# Mutating a nanobody against a Xanthomarina prophage protein

The target was a prophage protein from Xanthomarina, possibly a single domain of it. The site lay along a helical stretch and the neighbouring strands and loops.

Target sequence: MKNLICSLKGHDFKITRRVTDYVNEYQCVQCKKQMSTNENGALTPLTQKQKEINSVLNYIHRKKKRKAAQLTTNY

Starting nanobody: QVQLQESGGGLVQAGGSLRLSCTASGRIDSNYYIGWFRQAPGKEREFVATVRWGDGGTDYADSVKGRFTISRDNAKNTVYLQMNSLKPEDTAVYYCAAIGFDSRSGYKYSFYWGQGTQVTVSS

This is the structural model for those sequences.
């Protein structure tokens, strides 16, 4: 069902996943449409291709954070 | 612009070995990661291994540690995945990927996939 509220007022996107410091996944609270930050910083539909990209970005991001934390945890 | 060419896939019996190659066209900056991902039928594409171009640092998925080795040859602009002790569960299309981050912009990235090479491990 196409959501009439989204047609009249536009989408209300909320972050559903932080992929990196700058790349996020979003979902509209009304119609549940899913979006992601793309490589240029704009929002794009969260396609399967973009999910695959985001998983790789998130993995590298988490790896970088773990390495940085290990360097700072020495007493 | 980076283009990636995979090779080396094929059919092998369980316990066997294969070596995949991924040759990149164009300049690879030191901040790029080049690696392998795989997708079995009906499953999501999953991480296998990466190497950081600048320092050669490697990383592996837990499911392949000790069996697979990623390496690079800077002179040939090529990344290799040596796959030993292959299992039927390793059957998938293997994709090479190149991931770069723009050092001037915190949100820009570059991401390139190869076309994939089929690896089939028979029991």

All structures here were computed, and every verdict on binding came from a predicted assessment of the interface rather than a measurement. Numbering is sequential along each chain, not by an antibody scheme.

In the starting model, the binder's Tyr33, Ile99, Phe101 and Phe111 covered the target's helical Ile53, Val56, Leu57 and Ile60, while framework Phe37 and Phe47 met target Val56 and Tyr59. All mutations were in the binder, and each variant was compared with the parent, the best design up to that point.

## Asp59Met + Tyr109Gln

Asp59Met + Tyr109Gln ranked worse than the starting design. In CDR2, Asp59 had hydrogen-bonded to target Tyr59 and paired with target Lys63. In CDR3, Tyr109 had lain against the target's Val23, Asn38, Glu39, Ile53 and Leu57, with a hydrogen bond to Gln50. The variant could not be placed reliably, so the lost charge and the lost ring both remained suspects.

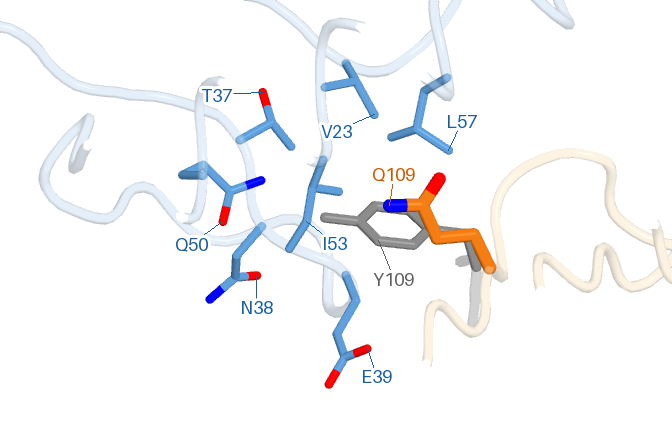
Tyr109Gln is superposed near target Val23, Gln50, Ile53 and Leu57, with the old side chain gray, the new one orange and target residues blue. Dashes in these pictures mark polar contacts in a single prediction; some don't hold up in repeat predictions, and the text doesn't count them.

## Gly57Trp + Tyr107Val

The modelled interface improved with Gly57Trp + Tyr107Val, and this variant became the parent. Where glycine had made no steady contact, Trp57 in CDR2 rested against target Lys67. In CDR3, Tyr107 had touched target Tyr22, Asn40 and Gly41, whereas valine only grazed Glu39 and Asn40.

Binder Ser103 and Lys108 now reached target Tyr22, and Lys108 formed a main-chain hydrogen bond with target Glu39, although binder Asp59 let go of target Tyr59. Perhaps the smaller residue let CDR3 settle differently, but neither mutation was tested alone.

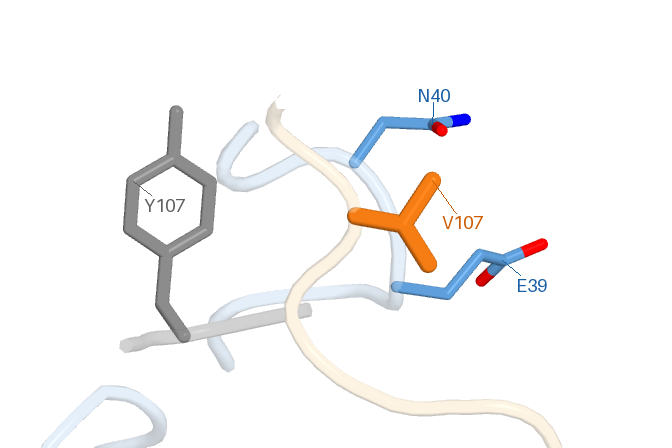
Tyr107Val is superposed beside target Glu39 and Asn40.

## Gly106Arg + Tyr109Asn

Gly106Arg + Tyr109Asn was predicted to be severely damaging. Gly106 had only brushed target Glu39 and Asn40, while Tyr109 had spanned the target's helix and strands. No dependable pose emerged; asparagine was probably too short for that span, and arginine may also have disturbed CDR3.

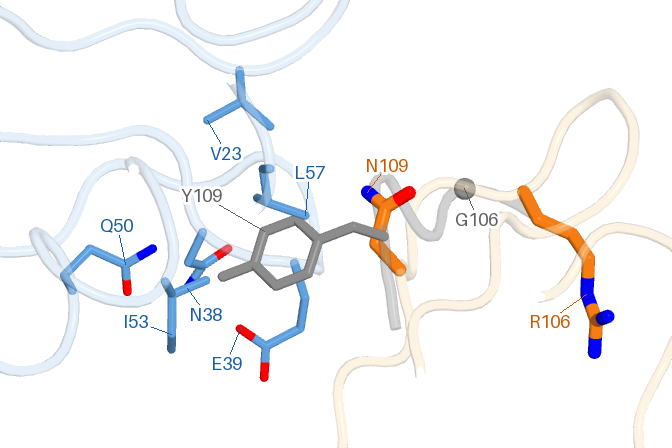
Tyr109Asn and Gly106Arg are superposed near target Val23, Asn38, Glu39 and Gln50.

## Ile99Val + Phe101Tyr

The conservative CDR3 pair Ile99Val + Phe101Tyr gave a poorer predicted binder. Ile99 had touched target Val56, and Phe101 had sat among target Thr20, Leu57, Ile60 and Lys64. Removing a methyl group or adding a hydroxyl could have spoiled this largely nonpolar fit, though the variant's placement was uncertain.

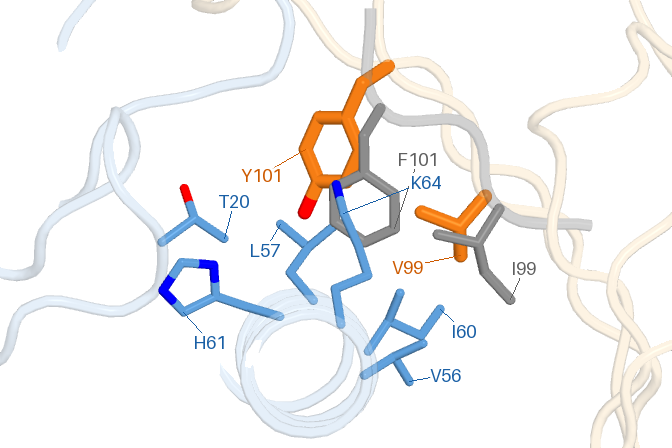
Phe101Tyr and Ile99Val appear with target Thr20, Val56, Leu57 and Ile60.

## Ser103Asp + Phe111Ser

With Ser103Asp + Phe111Ser, the modelled interface deteriorated sharply. Ser103 had leaned on target Tyr22, and Phe111 had covered target Ile53 and Val56. Serine offers little to such a hydrophobic patch, but without a trustworthy pose the new charge at 103 could not be excluded as a cause.

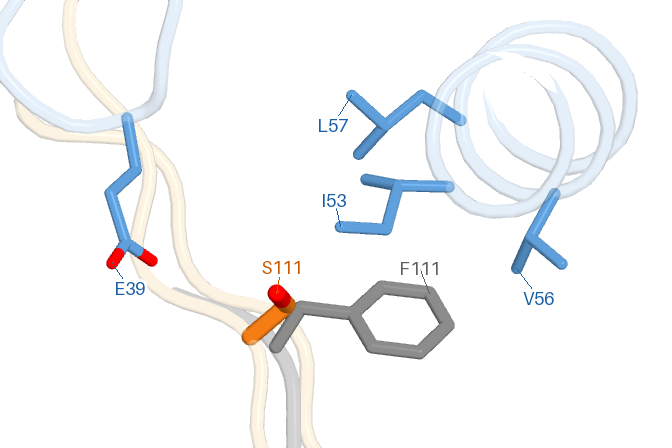
Phe111Ser is shown with target Glu39, Ile53, Val56 and Leu57.

## Arg52Ile + Asp55Ser

Arg52Ile + Asp55Ser was predicted to be tolerated, ranking about level with the parent, which was kept. In CDR2, Arg52 had sat near the like charge of target Lys67, while Asp55 had formed a salt bridge to it. Neither replacement held a steady contact, so losing a repulsion may have offset losing an attraction.

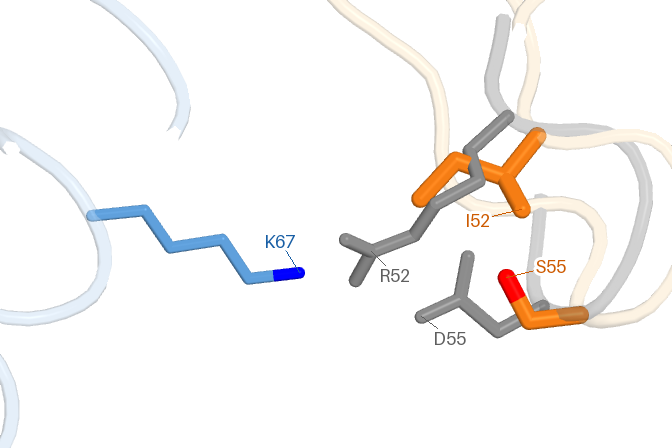
Arg52Ile and Asp55Ser are drawn with target Lys67.

## Lys108His + Phe111Met

Lys108His + Phe111Met was predicted to impair binding. Lys108 had lain along target Tyr22, Glu39 and Gly41, a surface that the shorter histidine might follow less well. Methionine kept position 111 hydrophobic but lacked the flat ring that had faced target Ile53 and Val56. The new contacts could not be established.

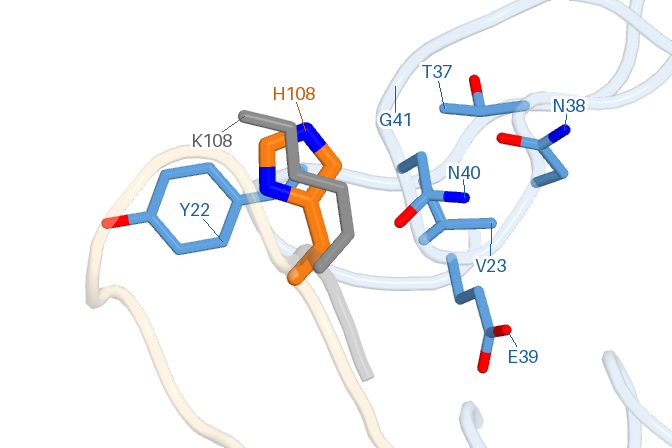
Lys108His appears beside target Tyr22, Glu39, Asn40 and Gly41.

## Tyr33Glu + Asp55Ser

The Tyr33Glu + Asp55Ser variant ranked worse. Tyr33, in CDR1, had contacted target Ile60 and Lys64, and Asp55 had paired with target Lys67. Glutamate might have been expected to suit the nearby lysines, yet no reliable pose was found. The loss of either the ring or the salt bridge may have outweighed any attraction.

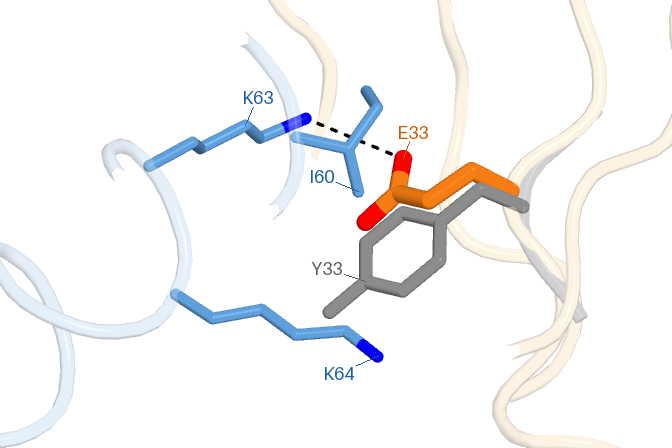
Tyr33Glu is shown with target Ile60, Lys63 and Lys64.

## Lys108Asn + Tyr109Phe

Lys108Asn + Tyr109Phe made a far poorer predicted binder, with no well-defined pose. Phenylalanine lacks the hydroxyl available for hydrogen bonding to target Gln50, and asparagine offers less chain to lay against target Tyr22. Either loss could have contributed.

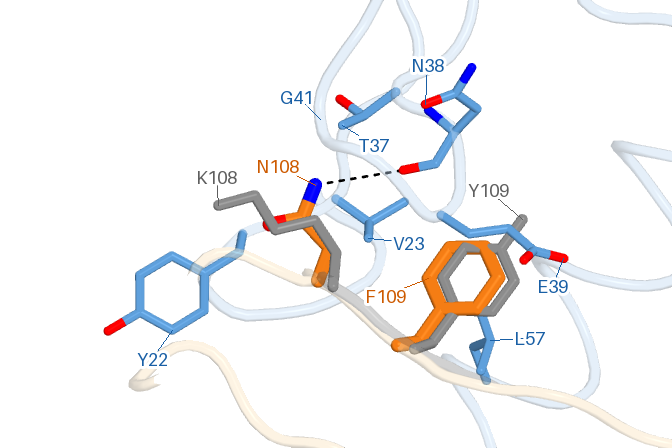
Tyr109Phe and Lys108Asn appear with target Tyr22, Val23, Glu39 and Leu57.

## Trp57Tyr + Tyr109Phe

The modelled interface also deteriorated with Trp57Tyr + Tyr109Phe. Both positions stayed aromatic, but the ring that had met target Lys67 shrank and the hydroxyl at 109 was again absent. This second setback with Phe109 suggested that the bond to target Gln50 mattered, although the pose was too uncertain to confirm it.

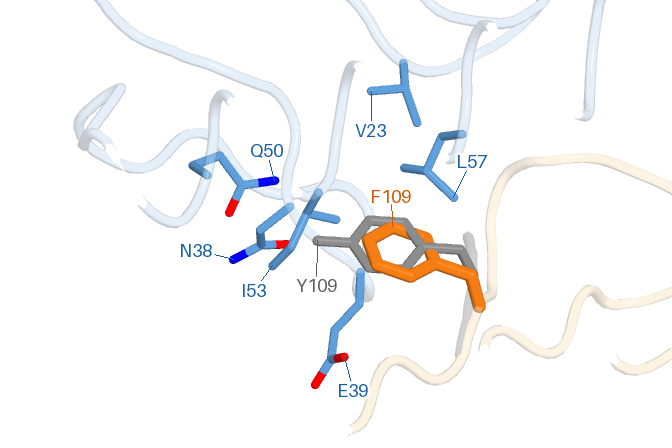
Tyr109Phe is drawn among target Val23, Gln50, Ile53 and Leu57.

## Trp57Gln + Phe111Tyr

Trp57Gln + Phe111Tyr ranked far worse and could not be positioned with confidence. Glutamine removed the broad ring that had rested on target Lys67, while tyrosine added a polar group where Phe111 had met target Ile53 and Val56. Burying a hydroxyl without a partner is costly, which may explain part of the decline.

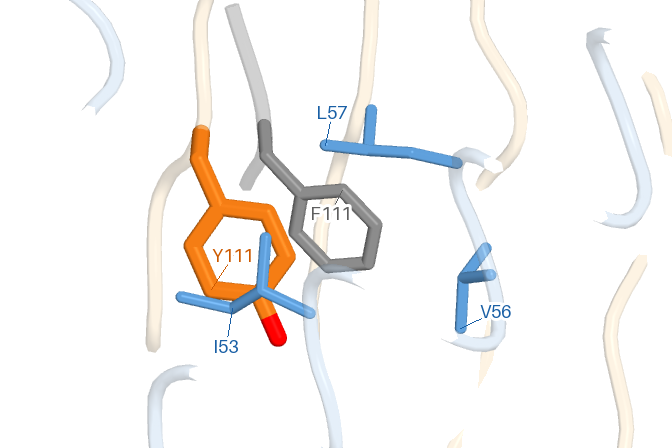
Phe111Tyr is shown beside target Ile53, Val56 and Leu57.

## Tyr33Lys + Lys108Trp

Tyr33Lys + Lys108Trp was predicted to impair binding greatly. Lysine brought a positive charge to a position that had touched target Lys64, and tryptophan added bulk where Lys108 had followed the target's Glu39 loop. Repulsion and crowding were both plausible, but there was no secure pose in which to check them.

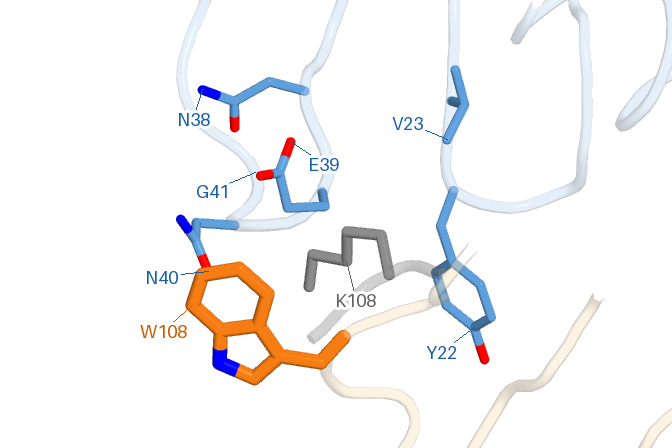
Lys108Trp is superposed near target Tyr22, Glu39 and Gly41.

## Thr50Val + Asp55Leu

Predicted binding was essentially unchanged by Thr50Val + Asp55Leu, and the parent stayed. In CDR2, Thr50 had rested on target Ile60, which valine only skimmed. Leu55 gave up the salt bridge to target Lys67, but binder Arg52 no longer sat close to that lysine, so the electrostatic changes may again have cancelled.

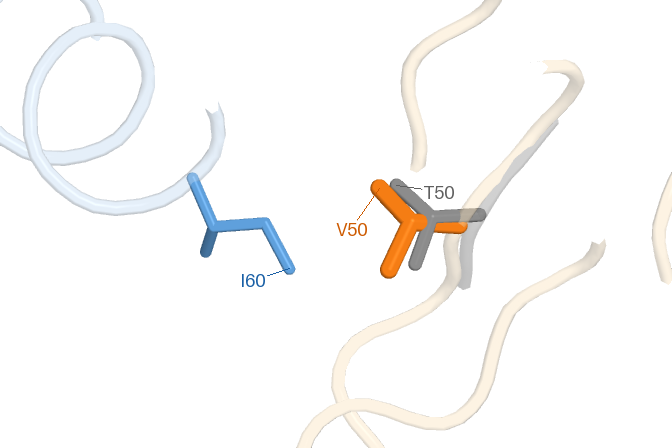
Thr50Val appears with target Ile60.

## Trp57Val + Tyr109His

A much poorer predicted binder resulted from Trp57Val + Tyr109His. Valine offers less surface to target Lys67, and histidine probably could not both fill the space by target Val23 and Leu57 and reach Gln50. This reading rested on the parent's contacts, since the variant's were unresolved.

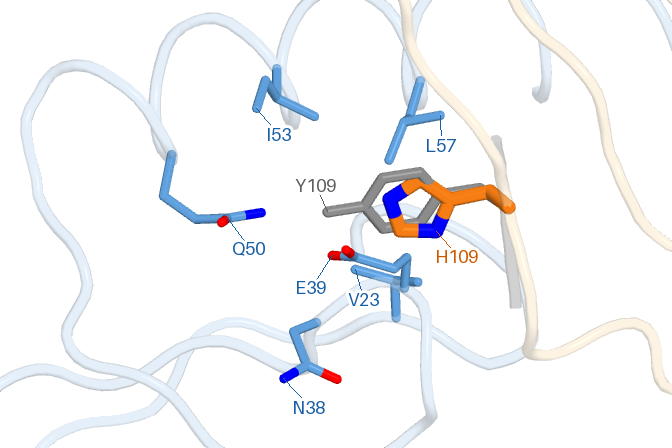
Tyr109His is drawn with target Val23, Asn38, Gln50 and Leu57.

## Tyr33Asp + Phe101Ile

Tyr33Asp + Phe101Ile was predicted to be advantageous and was carried forward. Asp33 kept contact with target Ile60 but no longer packed against Lys64. Ile101 retained the phenylalanine's neighbours and added target His61.

Elsewhere, binder Thr50 gained a hydrogen bond to target Lys63, Trp57 settled against the same lysine, and Asp59 recovered its bond to target Tyr59, while binder Trp113 left target Val56. The smaller side chains may have let CDR2 sit better on the helix. Given the earlier result with Glu33, negative charge alone seemed an insufficient explanation.

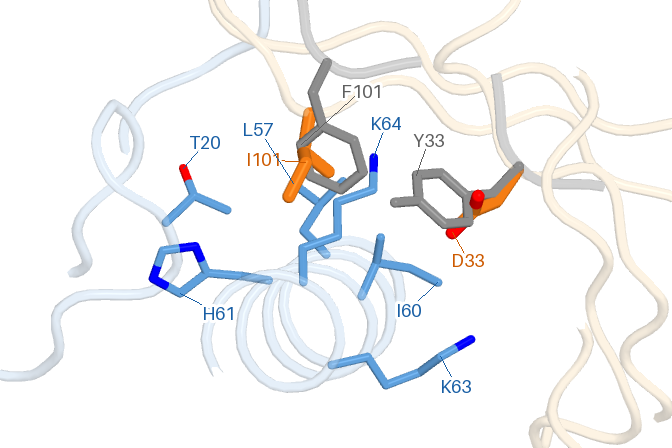
Phe101Ile and Tyr33Asp appear with target Thr20, Ile60, His61, Lys63 and Lys64.

## Asp33Tyr + Lys108Arg

Against this new parent, Asp33Tyr + Lys108Arg ranked worse. Arginine reproduced the lysine's contacts, including the main-chain bond to target Glu39, and Tyr33 still touched target Ile60. The bond from binder Thr50 to target Lys63 disappeared, however, which pointed tentatively to the bulkier residue at 33.

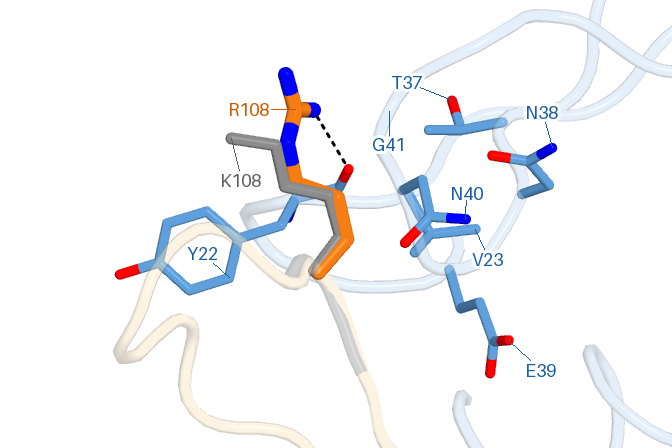
Lys108Arg is shown beside target Tyr22, Glu39 and Gly41.

## Arg52Asp + Ser105Gly

Arg52Asp + Ser105Gly was predicted to improve binding and became the parent. Arg52 had lain near the like charge of target Lys64; aspartate instead formed salt bridges with Lys64 and Lys67. Binder Asp33 also gained a bridge to target Lys64. Position 105 in CDR3 made no steady contact before or after, so charge reversal was the likelier cause, though an effect of glycine on the loop remained possible.

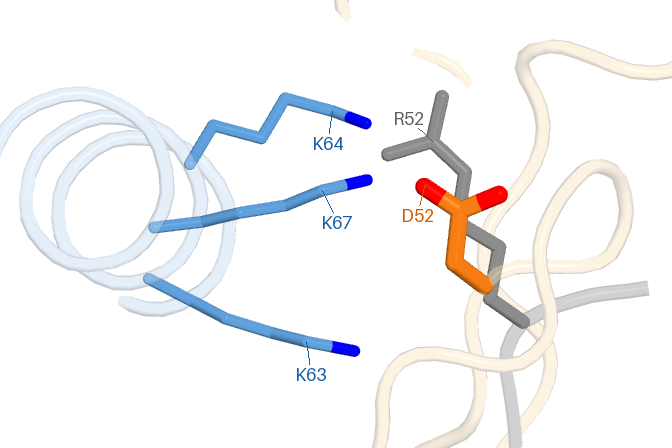
Arg52Asp is drawn with target Lys63, Lys64 and Lys67.

## Asp33Tyr + Val107Tyr

Restoring the original tyrosines with Asp33Tyr + Val107Tyr was predicted to be strongly damaging. Tyr33 still touched target Ile60 but lost the aspartate's salt bridges to Lys63 and Lys64, and binder Thr50 again lost its hydrogen bond. Tyr107 made fuller contact with target Glu39 than valine had. The broken polar network was a plausible cause, although the two reversions were not separated.

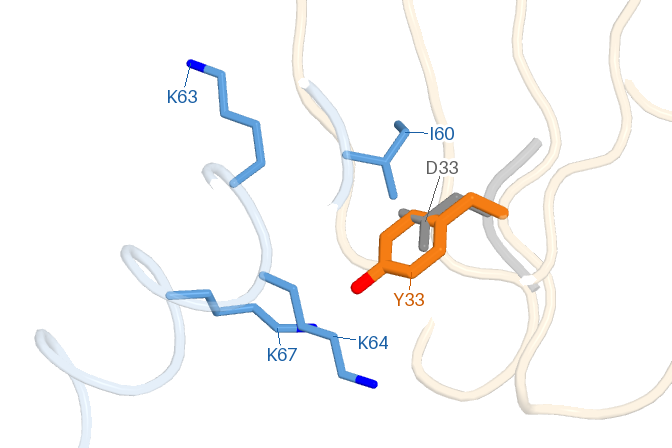
Asp33Tyr appears with target Ile60, Lys63, Lys64 and Lys67.

## The final design and what the target favors

The best design carried Tyr33Asp + Arg52Asp + Gly57Trp + Phe101Ile + Ser105Gly + Tyr107Val. It ranked far better than the start, and its predicted interface was moderately confident.

Final nanobody: QVQLQESGGGLVQAGGSLRLSCTASGRIDSNYDIGWFRQAPGKEREFVATVDWGDGWTDYADSVKGRFTISRDNAKNTVYLQMNSLKPEDTAVYYCAAIGIDSRGGVKYSFYWGQGTQVTVSS

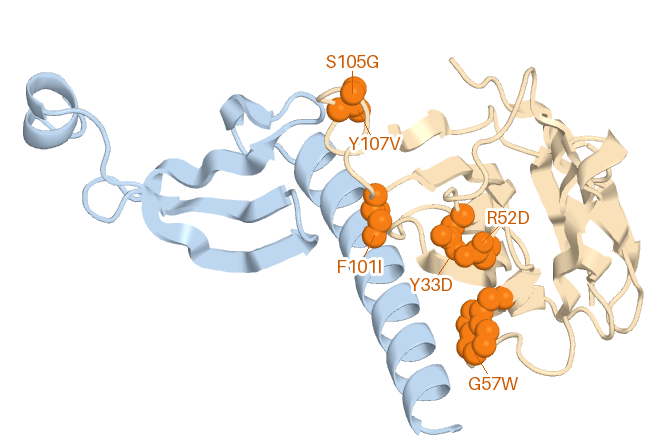
The final complex shows the target in pale blue and the binder in pale orange, with side chains that differ from the start as orange spheres.

The predictions favored nonpolar side chains over the target's Ile53, Val56, Leu57 and Ile60, supplied by binder Ile99, Ile101 and Phe111, with framework Phe37 and Phe47 alongside. They favored tyrosine at 109, bridging helix and strands and bonding to target Gln50, and Lys108 along the target's Glu39 loop, next to a compact Val107. Every variant that replaced Lys108, Tyr109 or Phe111 ranked lower, although each also carried a second mutation.

Facing the target's Lys63, Lys64, Arg66 and Lys67, the models favored binder aspartates at 33, 52 and 59, with Thr50 providing a hydrogen bond and Trp57 a broad surface for the lysine chains. Asp55 could be spared when the repulsion from Arg52 went too. By these predictions, the things to avoid were positive charge opposite this basic patch, longer side chains at 33, added polarity at 111, and even conservative changes at 108 and 109.